Nanobody substitutions at the surface of a Deinococcus DUF4926 protein

The target was a DUF4926 domain-containing protein from Deinococcus, or possibly one domain of it.

Target sequence: MTEWTSYAAGMELLDTVRLNQDLPNKGLRAGAVGVIVEVYTSPDYAYEVEFVNDDGSTNVMLPLRQEQLDPM

Its site combined nonpolar strand residues, including L14, V33, V35, V37, V52 and M61, with polar ones such as T16, E38, E50 and N59. Loops added L13, M72 and the stretch from N53 to G56.

The binder was a 122-residue nanobody, numbered sequentially and not by an antibody scheme.

Starting sequence: QVQLVESGGGLVQAGGSLRLSCAASGLTYYVILVGWFRQAPGKEREFVAAISGTGYLIYADSVKGRFTISRDNSKNTQYLQMNSLKPEDTAVYYCAAFLLDPDRPYGIHVYWGQGTQVTVSS

Folding the sequences together gives this model.
Amino acid sequence: MTEWTSYAAGMELLDTVRLNQDLPNKGLRAGAVGVIVEVYTSPDYAYEVEFVNDDGSTNVMLPLRQEQLDPM
Amino acid sequence: QVQLVESGGGLVQAGGSLRLSCAASGLTYYVILVGWFRQAPGKEREFVAAISGTGYLIYADSVKGRFTISRDNSKNTQYLQMNSLKPEDTAVYYCAAFLLDPDRPYGIHVYWGQGTQVTVSS
């Protein structure tokens, strides 16, 4: 039922998002732009996000929590 | 300009196979993912499959195990192998690319092909 999904975390597969904190161990800065490529619901909501670096370097994919992301 | 050109659609009997191709040109932007959406008459466009720049594969539940997405970066071309086709797979299939354009505000832009018709007869 599509109605129950309106109560989810508010982000879904293929949404565009922006990182809201630096992750220097991953080579990412606040403001990095990405796309949700997987939504995890257990044990808690988390999002696999593919980021492209704005300097043309290799894409990075990592799991993040909703509070680390801003919707675009 | 970025252009996406689909090919490979057509008429096929249920249980059959088709391979769609999407050739991209004018890619001067950073690719986050490329993929396929489809739209049947009177229905909303729906996601089918995608492959990300890191090679992560994403499939809609309705096509898992039957469809395989792949990409040849040397040709800027992606492919959708569709096996075990069903009448409910009948739709216009659209190639899509999600790209970061560093010269534009707001980051990610989605580019679409013209669509290719797939018709699966019972």
């Amino acid at each position: 039922m599509t109605e129950w999904t309106s109560y989810a975390a508010g982000m879904e597969l293929l949404d565009t998002v922006r990182l809201n904190q630096d992750l220097p161990n991953k080579g990412l800065r606040a403001g990095a732009v990405g796309v949700i490529v997987e939504v995890y619901t257990s044990p808690d909501y988390a999002y696999e996000v593919e980021f492209v670096n704005d300097d043309g370097s290799t894409n990075v994919m990592l799991p993040l929590r909703q509070e680390q992301l801003d919707p675009m | 300009q970025v252009q996406l050109v689909e090919s490979g659609g057509g008429l096929v009997q249920a249980g059959g196979s088709l391979r769609l191709s999407c050739a991209a040109s004018g890619l001067t932007y950073y690719v986050i993912l490329v993929g396929w959406f489809r739209q049947a008459p009177g229905k909303e466009r729906e996601f089918v499959a995608a492959i990300s720049g890191t090679g992560y594969l994403i499939y809609a539940d309705s096509v898992k195990g039957r469809f395989t997405i792949s990409r040849d970066n040397s040709k800027n071309t992606q492919y959708l192998q569709m096996n075990s086709l069903k009448p409910e797979d009948t739709a216009v299939y659209y190639c899509a690319a999600f790209l970061l354009d560093p010269d534009r505000p707001y980051g990610i832009h989605v580019y679409w092909g013209q669509g290719t018709q797939v018709t699966v007869s019972s």

Every structure and verdict on binding here came from computation, not measurement. Each mutant was built from and compared with the parent, meaning the best design up to that point. Substitutions always refer to the binder.

(1) I32H and G53D were made together. In CDR1, I32 had rested on the target's V35, E50 and V52, while in CDR2 the G53 backbone had hydrogen-bonded to E50. The pair was predicted to be severely harmful. No reliable pose emerged, so any reason was conjecture, though aspartate beside the target's E50 could bring charge repulsion.

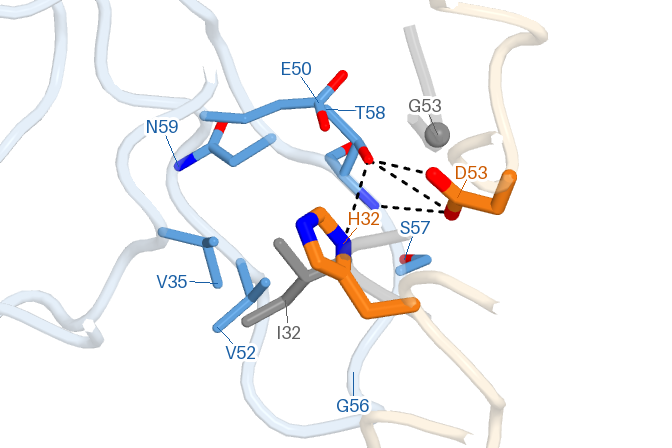
I32H and G53D near target V35, E50 and V52, with old side chains gray, new ones orange and target residues blue. In every panel, a dashed line is a polar contact in that particular model; some don't hold up in repeat predictions, and the text doesn't count them.

(2) S52A removed a CDR2 hydroxyl that had hydrogen-bonded to the target's E50, and I108V shortened a CDR3 side chain lying on T16 and V33. This mutant was predicted to be advantageous and became the parent. A52 still touched E50, V108 met T16 and V35, and the binder's T54 gained V60 and M61. Smaller side chains may have let the loops settle, but neither substitution could be credited alone.

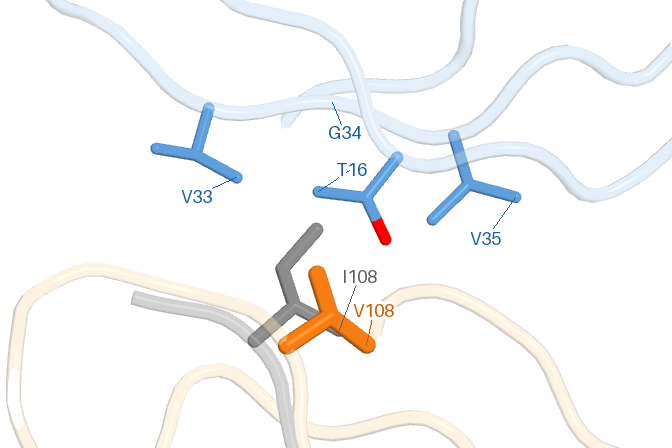
I108V beside target T16, V33 and V35.

(3) T54V and V108T exchanged hydroxyl and methyl groups. T54 had hydrogen-bonded to the target's E50 through both backbone and side chain, also touching N59, V60 and M61; V108 had covered T16 and V35. The exchange was predicted to be very damaging. V54 kept only the backbone bond to E50, and T108 bonded to T16 but left V35. The new bond apparently could not repay those losses.

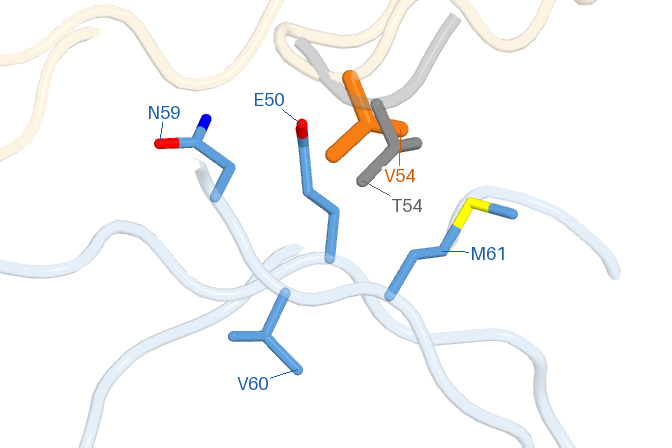
T54V with target E50, N59, V60 and M61.

(4) I32H returned with V108M, replacing residues that had touched the target's V35 and E50, and T16 and V35, respectively. The combination was predicted to be strongly harmful. H32 left E50 and lay against G34, V35 and V52, while M108 kept valine's partners. A polar ring may have suited this valine-rich patch poorly, although methionine's length could also have mattered.

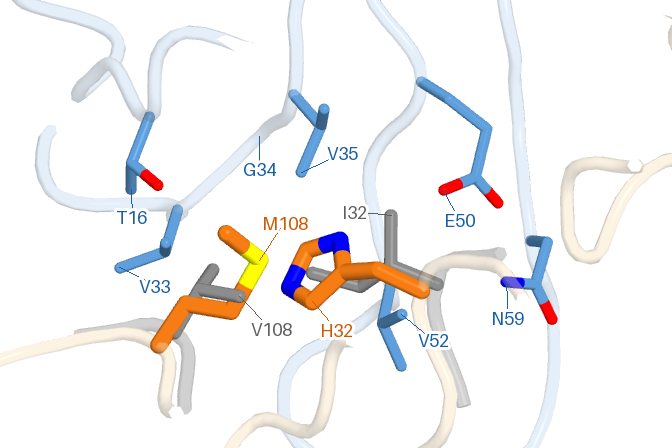
I32H and V108M around target T16, V35, E50 and V52.

(5) L33M altered a CDR1 residue that only grazed the target's L14, V35 and V37. Y56N replaced a CDR2 tyrosine that lay on V37, E38 and M61 and hydrogen-bonded to E38. Together they were predicted to be highly damaging. The complex could not be modelled with confidence; losing the broad ring was one plausible cause.

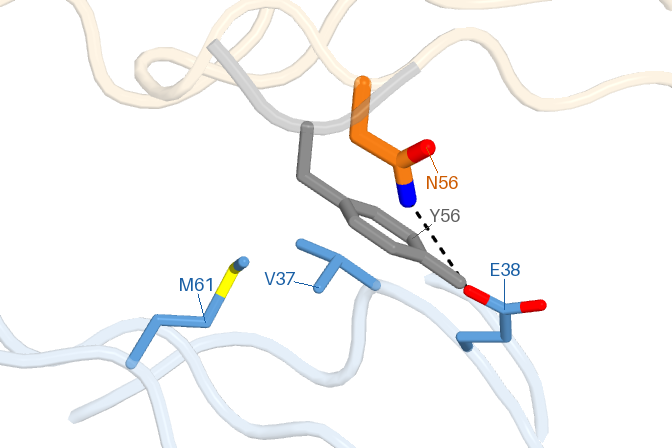
Y56N beside target V37, E38 and M61.

(6) Y30D changed a CDR1 ring resting on the target's V52 and G56, and G53P changed the glycine whose backbone bonded to E50. The result was predicted to be very harmful. D30 scarcely reached V52, and P53 touched N59 without bonding to E50. Proline has no backbone NH to donate, and aspartate was probably a poor cover for valine.

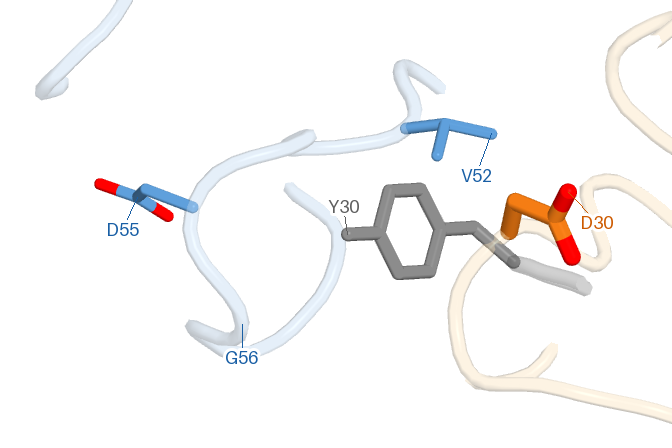
Y30D near target V52, D55 and G56.

(7) T54R and Y56L replaced CDR2 residues that had hydrogen-bonded to the target's E50 and E38, respectively, and shared M61. This pair was predicted to be severely damaging, and it yielded no dependable pose. Arginine might seem a natural partner for glutamate, but it may have been too long here, and leucine could not supply tyrosine's hydrogen bond.

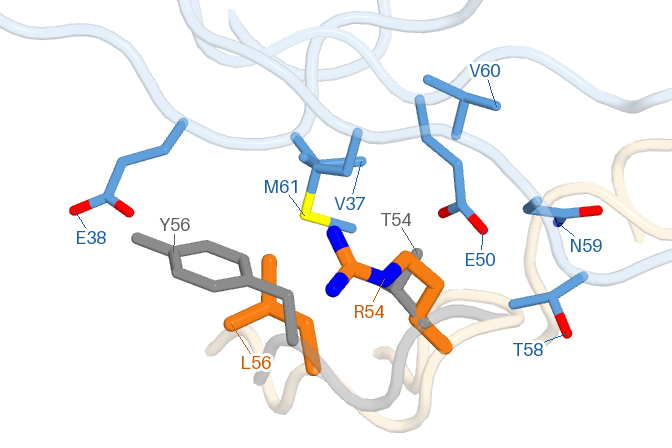
T54R and Y56L among target E38, E50 and M61.

(8) L33I reshaped the leucine that skimmed the target's L14, V35 and V37, while G53H added a side chain to the glycine bonded to E50. The mutant was predicted to be markedly harmful. I33 settled on V35 and H53 kept the backbone bond, but the binder's A52 lost contact with E50 and T54 lost its side-chain bond to it. Added bulk at 53 probably disturbed its neighbours.

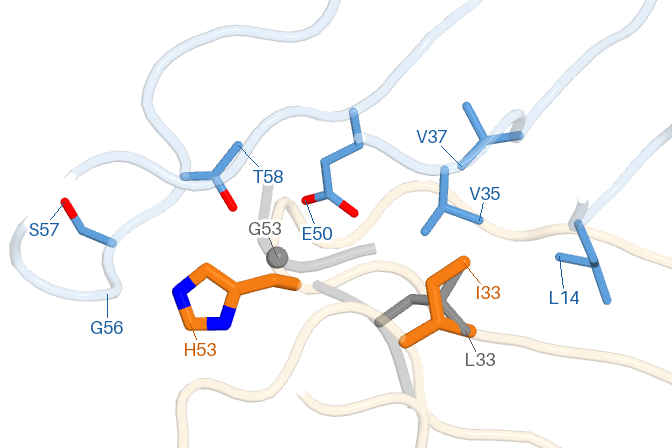
L33I and G53H with target L14, V35, V37 and E50.

(9) I32L and Y56H changed the isoleucine on the target's V35 and E50 and the tyrosine spanning V37, E38 and M61. They were predicted to be tolerated, with no clear gain, so the parent stayed. L32 kept both partners and added F51; H56 still lay on V37 and M61 and bonded to E38. Each seemed to preserve the essential chemistry, an aliphatic chain at 32 and a hydrogen-bonding ring at 56.

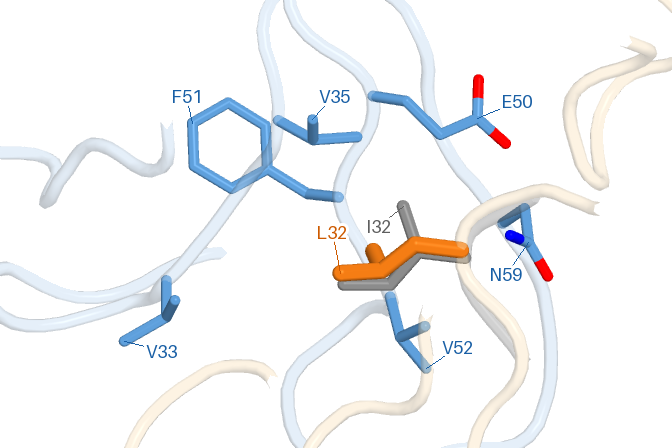
I32L against target V35, E50 and F51.

(10) Y30L replaced the ring on the target's V52 and G56, and Y106D replaced a CDR3 tyrosine that brushed R18 and M72. The pair was predicted to be helpful and was carried forward. L30 held the same contacts, and D106 formed a backbone hydrogen bond to R18. Leucine evidently sufficed to cover V52, and an acid may have suited the nearby arginine, but their effects were not separated.

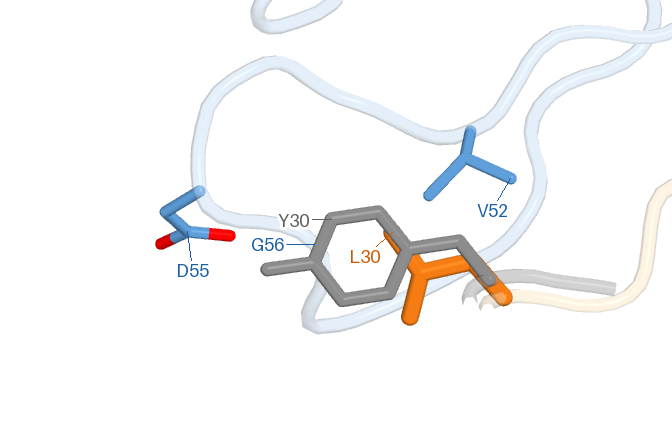
Y30L beside target V52, D55 and G56.

(11) T54S trimmed the threonine that bonded to the target's E50 and touched N59, V60 and M61, while Y56H again replaced the tyrosine on V37, E38 and M61. This was predicted to be harmful. The hydrogen bonds to E50 and E38 survived, but S54 lost threonine's packing. Since Y56H had been tolerated in mutant 9, the missing methyl group was the likelier cause.

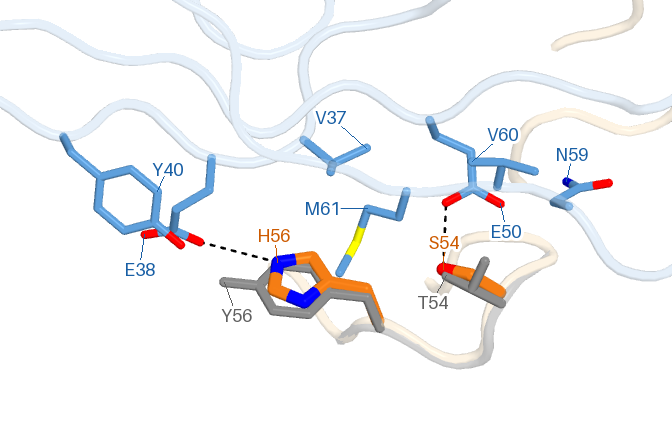
T54S and Y56H near target V37, E38, E50 and M61.

(12) L33S shrank a leucine that in this parent rested on the target's V35, and T54S again altered the threonine on E50, N59, V60 and M61. The mutant was predicted to be damaging. The pose shifted: S33 merely grazed L14, S54 kept only its hydrogen bonds, and the binder's V31 lost its backbone bond to N59. Less nonpolar bulk may have loosened the fit.

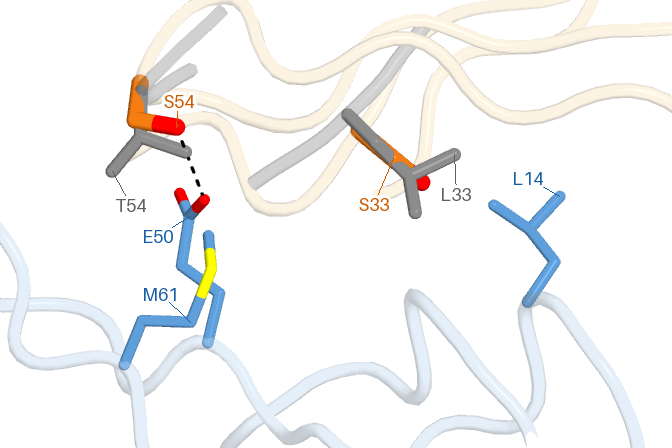
T54S and L33S with target L14, E50 and M61, the old binder laid onto the new pose.

(13) L30N made the residue on the target's V52 and G56 polar, and G107S enlarged a CDR3 glycine that hardly touched V33 and M72. These substitutions were predicted to be harmful. N30 kept V52 but lost G56, S107 only brushed V33, and the binder's L33 left V35. An amide probably covered this patch less well than leucine.

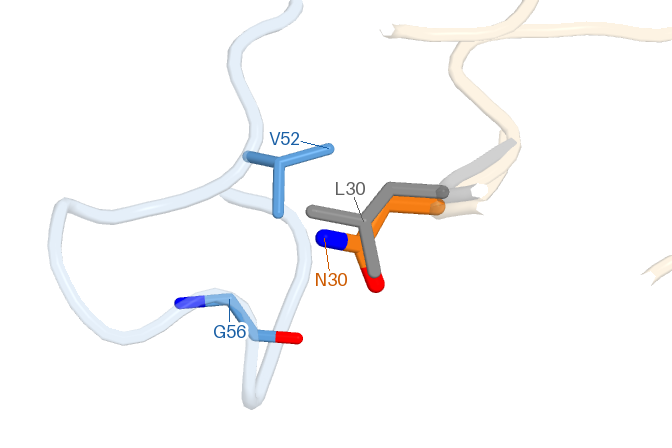
L30N next to target V52 and G56.

(14) G53S and Y56L changed the glycine bonded to the target's E50 and the tyrosine bonded to E38. A large harmful effect was predicted. L56 stayed on V37 and M61 but lost E38 entirely. S53 kept its backbone bond, yet the binder's A52 came off E50, as in mutant 8. Even a small side chain at 53 may have crowded the loop, on top of the lost E38 bond.

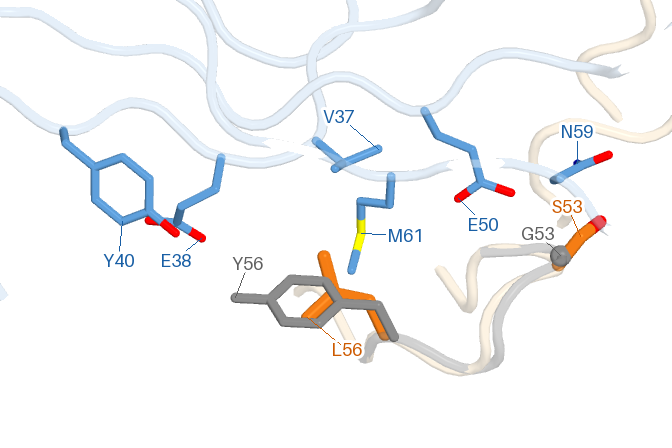
Y56L and G53S among target V37, E38, E50 and M61.

(15) P105R and G107E replaced CDR3 residues with only glancing contacts, proline with the target's V33 and glycine with V33 and M72. This mutant was predicted to be advantageous and took over as parent. R105 hydrogen-bonded to the backbone of V52, N53 and D54 and lay against D54, whereas E107 just skimmed M72. Arginine, a long, positive donor meeting an acidic loop, was the likelier contributor, though it was not tested alone.

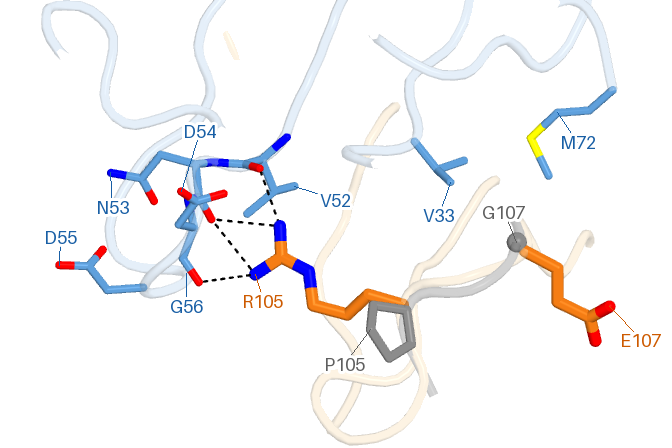
P105R and G107E with target V52, N53, D54 and M72.

(16) L30N again replaced the leucine on the target's V52 and G56, this time with D101S, at a CDR3 position without steady target contact. The pair was predicted to be damaging. N30 only grazed V52 and D54, S101 stayed out of contact, and the binder's R105 lost its bond to the D54 backbone. The echo of mutant 13 pointed toward asparagine at 30.

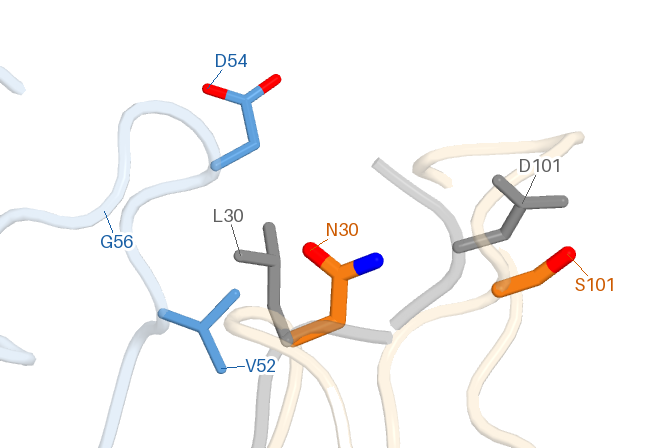
L30N near target V52, D54 and G56.

(17) Y56H revisited the tyrosine on the target's V37, E38 and M61, alongside H109N, where CDR3 made no lasting contact. The changes were predicted to be harmless but no improvement, and were not kept. H56 again retained V37, M61 and the E38 bond, and N109 remained off the target, consistent with histidine standing in for tyrosine.

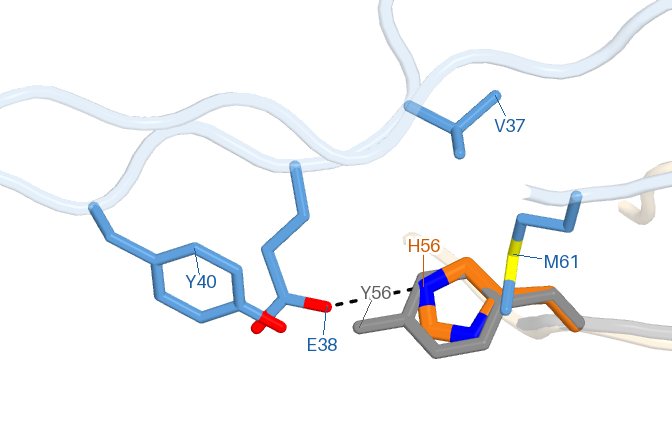
Y56H with target V37, E38 and M61.

The best design was mutant 15, which carried Y30L, S52A, P105R, Y106D, G107E and I108V. It was predicted to bind far better than the start, with a confidently modelled interface, although the D106 bond to R18 was no longer among its contacts.

Final sequence: QVQLVESGGGLVQAGGSLRLSCAASGLTYLVILVGWFRQAPGKEREFVAAIAGTGYLIYADSVKGRFTISRDNSKNTQYLQMNSLKPEDTAVYYCAAFLLDPDRRDEVHVYWGQGTQVTVSS

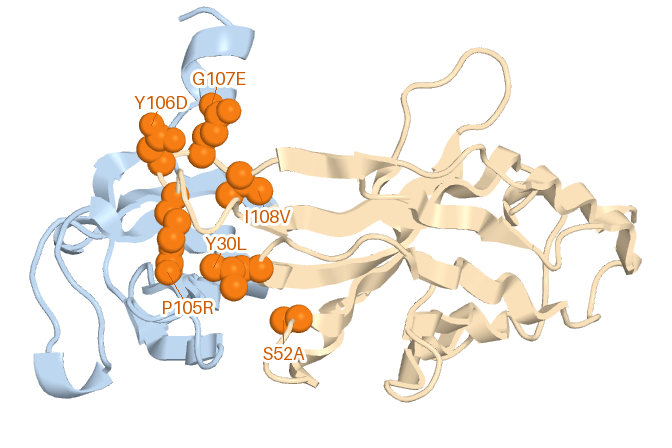
The whole final complex, with the target pale blue, the binder pale orange and side chains differing from the start as orange spheres.

Because substitutions came in pairs, the preferences at single positions were inferences. The predictions favored a compact CDR2 around the target's E50, with alanine at 52, glycine at 53 and threonine at 54, whose hydroxyl and methyl both seemed useful. Position 56 suited a ring, tyrosine or histidine, that covered V37 and M61 while bonding to E38.

Over the target's V35 and V52, they favored aliphatic side chains: leucine at 30 and 33, isoleucine or leucine at 32, and valine at 108. Arginine at 105 suited the backbone from V52 to D54. The binder's F37, F47 and I58 covered L13, L14 and V37, and the V31 backbone bonded to N59, but none was varied.

The predictions argued against any side chain tried at 53, replacing T54, leucine or asparagine at 56, histidine at 32, and small polar residues at 30, 33 or 108.